# Mutating a minibinder against a bacterial AMP-binding protein

Target, a bacterial AMP-binding protein (possibly one domain of it): MSDEERTQIMDVFNATAVRFPHDAGIHELFEEQTERSPDQTAVVFGNQSLTYRELNERSNSLARILQVQGVGPDKLVGLMVQRSVEMIVGLLAVLKAGGAYVPIDPEFPSSRIEYMMEDSKAAVLLTSRDLAEEHPCHANAIFLEDAALYQGESSNLQAIAGPDHLAYVIYTSGSTGNPKGVMLQHRSVLNFSLNQGCKSTLSNRGERPILEIT

Starting binder, 91 residues: MKIRLKVSDINEEVKREFREIVKFMQEIAKNSETPTEEQLEKLNKMENRFLKKAAENDDYVVLALALIVLMQELPLTISDKKNIEAELIDR

Computed backbone of the complex, before any changes:
Amino acid sequence: MSDEERTQIMDVFNATAVRFPHDAGIHELFEEQTERSPDQTAVVFGNQSLTYRELNERSNSLARILQVQGVGPDKLVGLMVQRSVEMIVGLLAVLKAGGAYVPIDPEFPSSRIEYMMEDSKAAVLLTSRDLAEEHPCHANAIFLEDAALYQGESSNLQAIAGPDHLAYVIYTSGSTGNPKGVMLQHRSVLNFSLNQGCKSTLSNRGERPILEIT
Amino acid sequence: MKIRLKVSDINEEVKREFREIVKFMQEIAKNSETPTEEQLEKLNKMENRFLKKAAENDDYVVLALALIVLMQELPLTISDKKNIEAELIDR
Repeated sequence: MSDEERTQIMDVFNATAVRFPHDAGIHELFEEQTERSPDQTAVVFGNQSLTYRELNERSNSLARILQVQGVGPDKLVGLMVQRSVEMIVGLLAVLKAGGAYVPIDPEFPSSRIEYMMEDSKAAVLLTSRDLAEEHPCHANAIFLEDAALYQGESSNLQAIAGPDHLAYVIYTSGSTGNPKGVMLQHRSVLNFSLNQGCKSTLSNRGERPILEIT
Repeated sequence: MKIRLKVSDINEEVKREFREIVKFMQEIAKNSETPTEEQLEKLNKMENRFLKKAAENDDYVVLALALIVLMQELPLTISDKKNIEAELIDR
């Protein structure tokens, strides 16, 4: 098969509802789950809940804003938020943008938070206004409570090529030195899920997985 | 952080693997303020093995997302990280 024929075949299949097997990250698997159960509840925190569609659309809109801010493969985004549905929106948005997140404990001293942001060279900090006031900080803070973040284009982003993207960085406490960022990946997986007859799912039985955080 | 997941007819080996990962997170949370590099690398391998299962069944996607959310909590000192729990609830 010539390269030209291979390219043409791939273009045709990418234009249809059926996709060839490809490497996929967790955010793409979540997108596929959303297509099968968009109106079911996906996440619950206290009195807040989001359906699969709502979580997916909010995270897509935020991901596009993150990309405009320079987030992409191997770029870091600080995540300093309280537990909430917005925390999960933020996590997914970072992954959908192709970036990696850095969890930041808001109970750390401001100097340590600043060190982590400088050391990681994180392009953006996802946080809330209250936490940003407590820890006066750097350019490029994005406040997850802002409704404007979720008003933009909400369709799934085009897949970012490359298996084994950097997914998150976790800082460890050094015994004698500054905290060290440990760089970790999510390994991509071969995905046949767009071929519906090959994938087992609880949705065939009317059941809905719900992530409840307390 | 406590997570509850409503699922049914999940393969018992998948449930066991999920619970093993959560148990390891609990052991880390009990014994240190932040995880060591070695602990994080081990968790990352367990997490990635579980992601492979998520490609096979839509309902495992939410379980994988739960592990990611719990993993984020491990380096934090806010609240009760020592009480990391995840419960699989049959319908």

The binder's first strand pairs with the target's C-terminal strand around Glu212. Its second helix runs past target Tyr168 and His186. Its third helix crosses a hydrophobic surface, including target Phe30, Leu91 and Leu211, and ends near target Arg83 and Asp105.

All structures and changes in binding here are computed, not measured. Each round mutates the current lead, initially the starting binder.

## Round 1

What does Lys2Ile + Glu47Gln + Ala54Gln + Asp58His do?

Result: The variant is a far poorer predicted binder. Binder positions 2 and 47 keep their hydrogen bonds, and position 54 had little contact to lose. His58 gives up aspartate's salt bridge to target Arg36, a plausible cause.

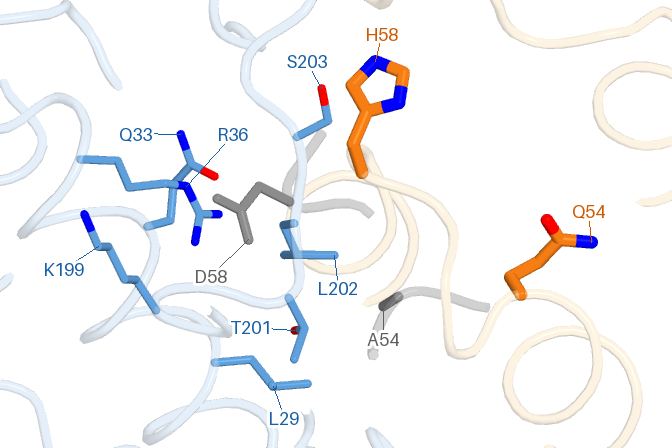
Asp58His and Ala54Gln near target Leu29, Gln33 and Arg36, with old side chains gray, new ones orange and target residues blue. Here and below, any dashes link polar atoms that lie close in one sampled model; the description keeps to bonds found in a majority of the models.

## Round 2

How does Lys52Asp + Ala66Pro fare?

Result: It is predicted to bind far worse. Binder Asp52 gains a salt bridge to target Arg187, but binder Asp58 loses its own. Proline, which cannot donate a backbone hydrogen bond, may disturb the third helix.

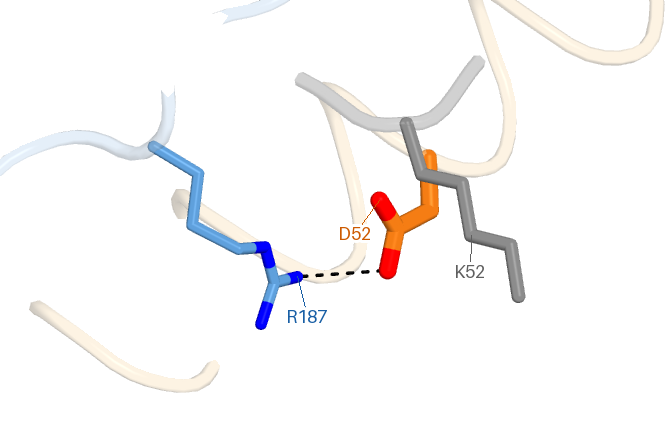
Lys52Asp beside target Arg187, with the old binder overlaid on the new pose.

## Round 3

What follows from Met1Trp + Ala55Leu + Asp59Phe + Ser79Tyr?

Result: A much poorer predicted binder emerges. The binder's Phe59 loses a hydrogen bond to the backbone of target Leu202, and its Tyr79 leaves target Arg83 for Phe108 and Tyr171. All four side chains grow, so crowding may contribute.

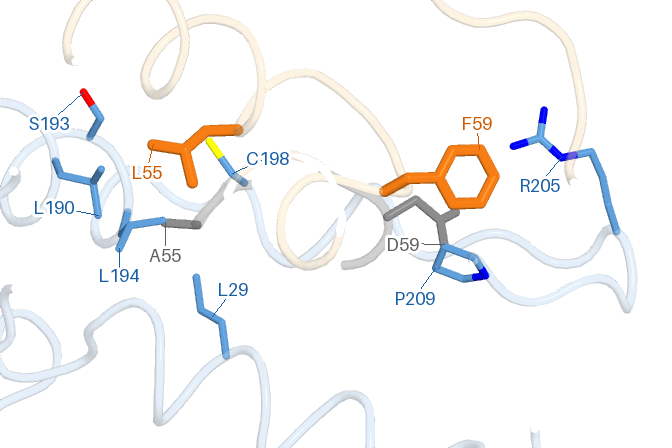
Asp59Phe and Ala55Leu near target Leu29, Cys198 and Pro209.

## Round 4

How does Val61Thr + Val62Ala compare with the current lead?

Result: This pair is predicted to bind far worse. Binder Thr61 still rests against target Leu29 and Phe30, but binder Ala62 no longer reaches target Tyr52, Pro209 or Leu211. That probably leaves a hydrophobic patch underfilled.

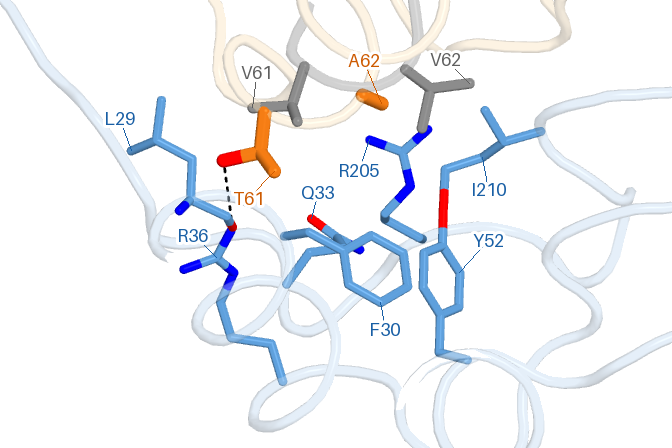
Val61Thr and Val62Ala near target Leu29, Phe30 and Tyr52.

## Round 5

What does Lys6Tyr + Gln72Met do?

Result: The variant is a better predicted binder and becomes the current lead. Where lysine made little contact, binder Tyr6 extends the strand pairing to target Ile210 and hydrogen-bonds to target Glu212. In the third helix, Met72 keeps target Leu91 and Pro103 and adds Met87 and Tyr101, nonpolar surroundings that should suit it better than glutamine. Either mutation could carry the gain.

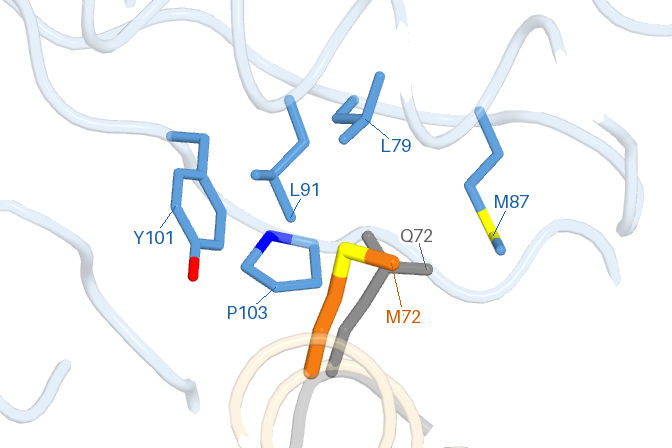
Gln72Met among target Met87, Leu91, Tyr101 and Pro103.

## Round 6

What happens with Arg4His + Leu65Tyr + Ala66Lys + Glu73Pro?

Result: The design is predicted to bind far worse. It cannot be placed reliably on the target, so its contacts are unknown. Previously, binder Arg4 and Glu73 formed salt bridges, while positions 65 and 66 touched target Leu211. Burying a lysine or putting proline in the helix could be disruptive.

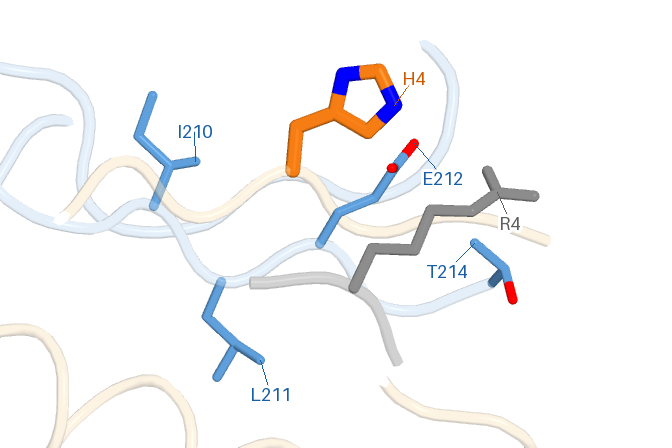
Arg4His near target Glu212 and Thr214, with the variant overlaid on the earlier pose.

## Round 7

Where does Thr34Glu + Asn44His leave the design?

Result: It is a far poorer predicted binder. Glu34, in a binder loop, gains a salt bridge to target Arg112. However, binder His44 loses asparagine's hydrogen bonds to target Tyr168 and Gln185, and the binder docks differently. Those bonds may help position the second helix.

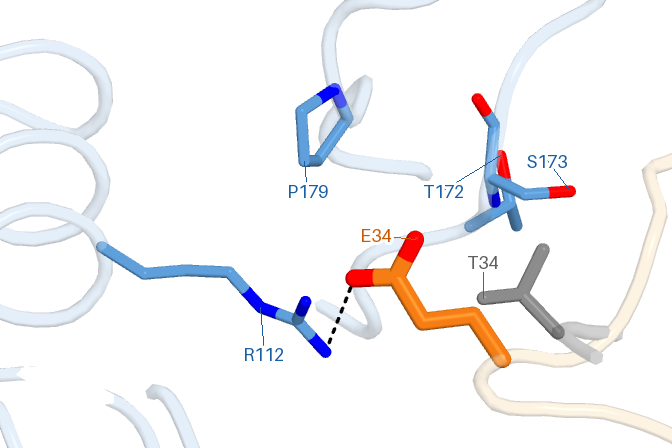
Thr34Glu near target Arg112, Thr172 and Ser173.

## Round 8

What is the effect of Tyr60Leu + Val61Ala?

Result: The pair is predicted to bind much worse. Binder Leu60 gains contact with target Leu29, and the smaller residue 61 still touches target Leu29 and Phe30. Nearby bonds to target Lys199 disappear, but the contacts do not clearly explain so large a drop.

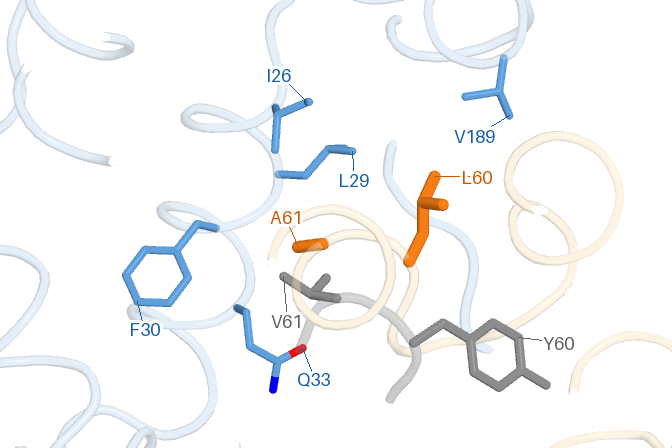
Val61Ala and Tyr60Leu near target Leu29 and Phe30.

## Round 9

How does Thr34Glu + Val62Met + Leu76Arg + Asp80Arg fare?

Result: It is predicted to bind better, and all four mutations pass into the current lead. The longer binder Met62 trades target Leu211 for Phe30 and Ala42, keeping Tyr52 and Pro209. Binder Arg80 replaces a likely repulsion from target Asp105 with salt bridges to that residue and target Glu107. Binder Arg76 hydrogen-bonds to the backbone of target Val81, though it sits near the target's positive Arg83.

Binder Glu34 again pairs with target Arg112, which suggests that Asn44His was the trouble in round 7. No single mutation can be credited here.

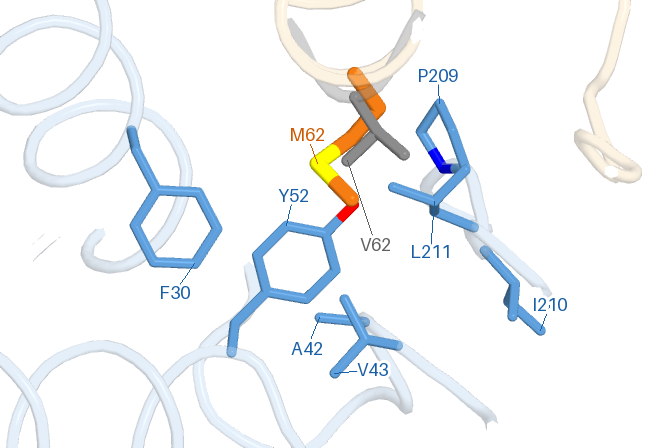
Val62Met among target Phe30, Ala42, Tyr52 and Pro209.

## Round 10

What comes of Lys2Pro + Arg80Gln?

Result: This is a poorer predicted binder. Proline removes the first strand's backbone hydrogen bonds to target Thr214. The binder's neutral Gln80 hydrogen-bonds to target Asp105 and Glu107 but cannot form salt bridges. Both losses may matter.

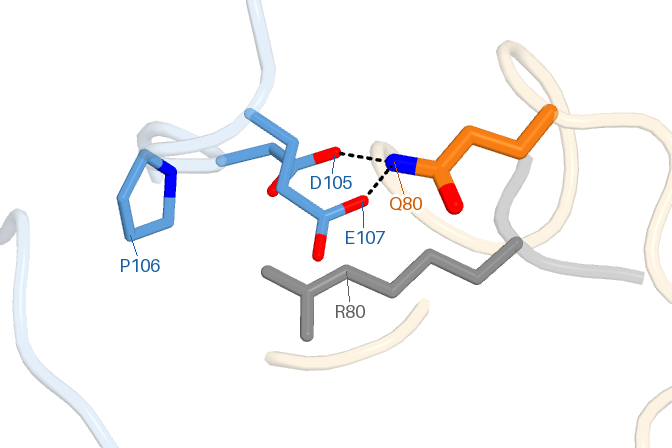
Arg80Gln beside target Asp105 and Glu107.

## Round 11

How does Lys2Glu + Arg4Ile + Glu56Arg + Arg80Val compare?

Result: It is predicted to bind worse than the current lead. Strand pairing survives at binder positions 2 and 4, but position 56 loses its backbone bond to target Ser200. Salt bridges vanish between position 4 and target Glu212, and between position 80 and target Asp105 and Glu107, so poorer charge matching may contribute.

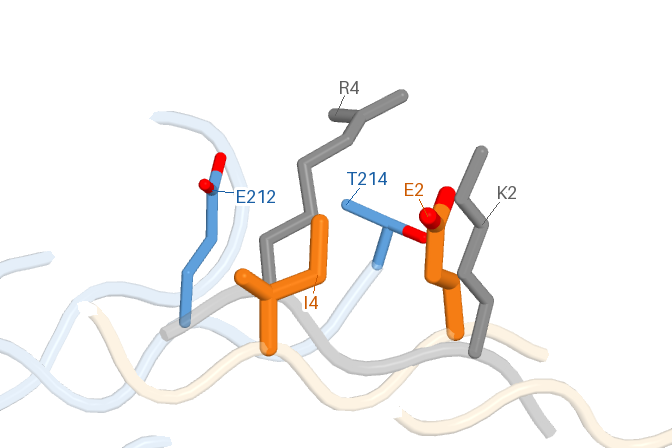
Arg4Ile and Lys2Glu beside target Glu212 and Thr214.

## Round 12

What does Leu40Lys + Glu73Lys do?

Result: The two lysines make a far poorer predicted binder. Binder Lys40 keeps target Val182 but loses hydrophobic contact with target Ile170. Binder Lys73 forfeits the salt bridge to target Arg83. Positive charge seems ill suited to both spots, one nonpolar and the other already positive.

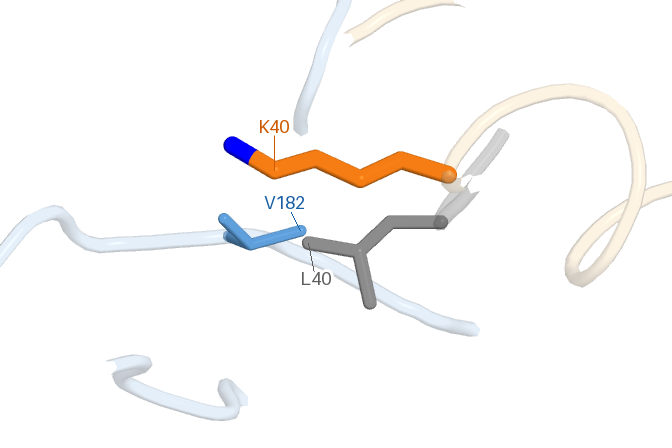
Leu40Lys beside target Val182, with the old binder overlaid on the new pose.

## Round 13

What happens with Leu65Phe + Arg91His?

Result: The variant is predicted to bind about as well, and the current lead stays. Binder Phe65 adds target Ile88, Leu91 and Leu92 to leucine's contacts, while the binder's terminal His91 loses a salt bridge to target Glu207. The effects may cancel, or both may be small.

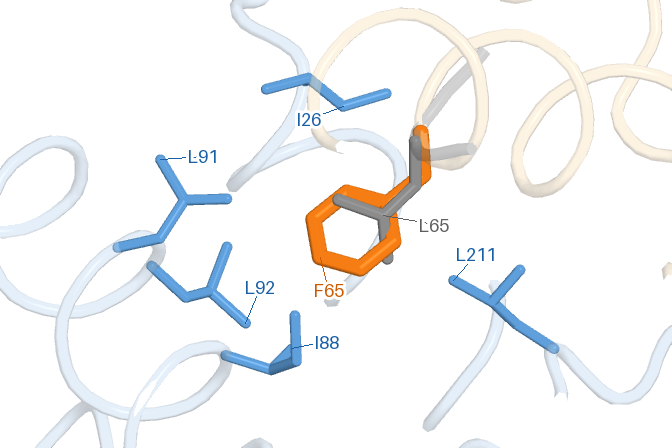
Leu65Phe among target Ile26, Ile88, Leu91, Leu92 and Leu211.

## Round 14

What follows from Met1Asp + Asp9Tyr + Pro35His + Glu47His?

Result: This combination is predicted to bind far worse. The binder shifts, with residue 1 moving from target Arg83 and Ile213 to Phe45 and Gly46, and residue 9 from target Arg205 to Leu202. Binder positions 2, 35 and 47 lose hydrogen bonds to target Thr214, Thr172 and Tyr168, respectively. Which mutation drives the shift is unclear.

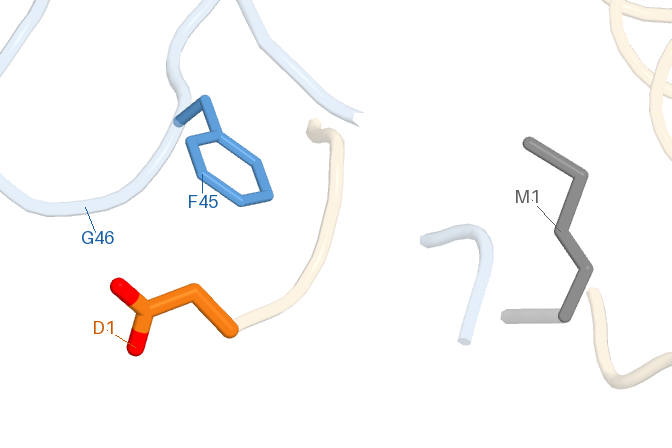
Met1Asp near target Phe45 and Gly46, with the old binder overlaid on the new pose.

## Round 15

Where does Glu34Ile + Arg91Ile leave the design?

Result: It becomes a poorer predicted binder. Binder Ile34 still lies against target Thr172 and Ser173, but loses the hydrogen bonds to them and the salt bridge to target Arg112. Binder Ile91 only grazes target Glu207. Nonpolar contact apparently cannot replace these polar bonds.

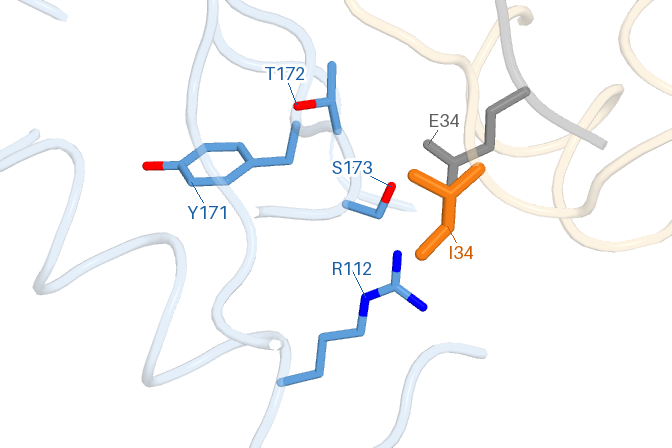
Glu34Ile near target Arg112, Thr172 and Ser173.

## Round 16

How does Lys2Tyr + Glu73Leu + Pro75Ile + Arg91Lys fare?

Result: It is predicted to bind much worse. The binder's Tyr2 preserves strand pairing, and its Ile75 adds contact with target Phe108. However, binder Leu73 and Lys91 lose the salt bridges to target Arg83 and Glu207. Round 13 tolerates the latter loss, making position 73 the likelier suspect.

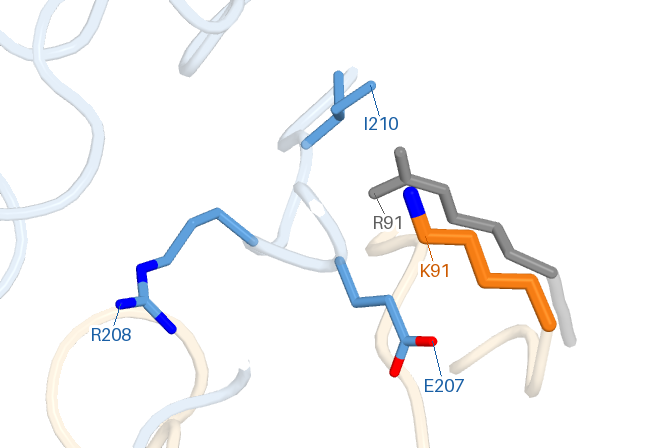
Arg91Lys near target Glu207, Arg208 and Ile210, with the old binder overlaid on the new pose.

## Round 17

What is the effect of Arg4Ile + Arg91Ser?

Result: Predicted binding is essentially unchanged, so the current lead stands. Binder Ile4 keeps its backbone bond to target Glu212 and adds contact with target Thr214. Both mutated positions lose salt bridges, which therefore seem dispensable. The decline in round 11 probably owes more to its other mutations.

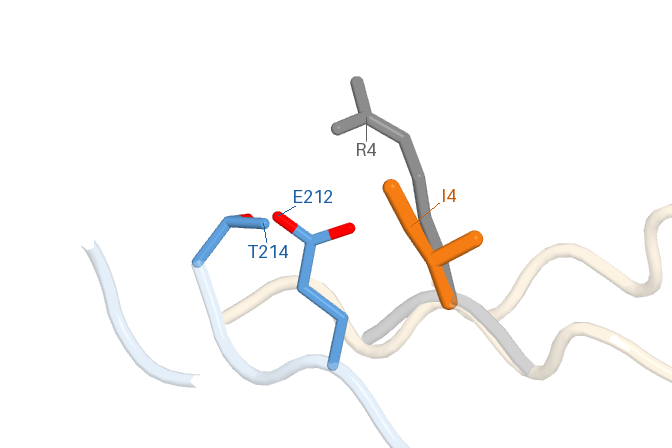
Arg4Ile beside target Glu212 and Thr214.

## The final design and what the target wants

The best design comes from round 9 and carries Lys6Tyr + Thr34Glu + Val62Met + Gln72Met + Leu76Arg + Asp80Arg. It is a far better predicted binder than the start, with a confidently modelled interface.

Final sequence: MKIRLYVSDINEEVKREFREIVKFMQEIAKNSEEPTEEQLEKLNKMENRFLKKAAENDDYVMLALALIVLMMELPRTISRKKNIEAELIDR

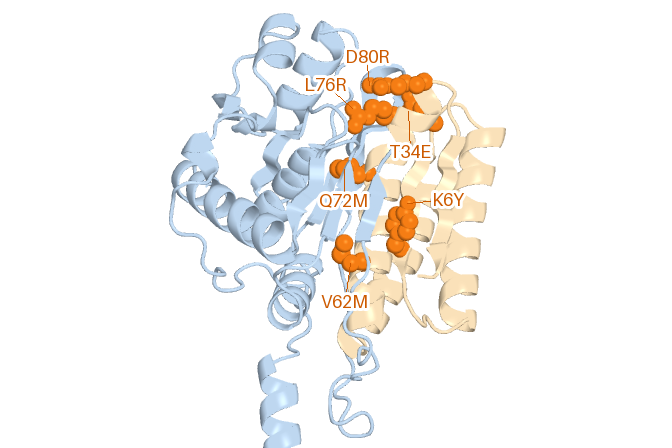
The final complex, with the target pale blue, the binder pale orange and mutated side chains as orange spheres.

Because mutations always come in groups, preferences at single positions are inferences. The predictions favor a binder strand whose positions 2, 4 and 6 pair through their backbones with target Thr214, Glu212 and Ile210. Along the third helix, they favor well-fitted hydrophobic side chains: valine at 61, methionine at 62 and 72, and leucine or perhaps phenylalanine at 65. In the second helix, they favor Leu40 against target Ile170, and binder Asn44 bonded to target Tyr168 and Gln185.

Around this core, they favor complementary charges: acidic residues at binder positions 34, 58 and 73 facing target Arg112, Arg36 and Arg83, and arginine at 80 facing target Asp105 and Glu107. They disfavor new prolines in the strand or third helix, alanine at 61 or 62, lysine at 40, and loss of those charge pairs, even when new contacts appear elsewhere.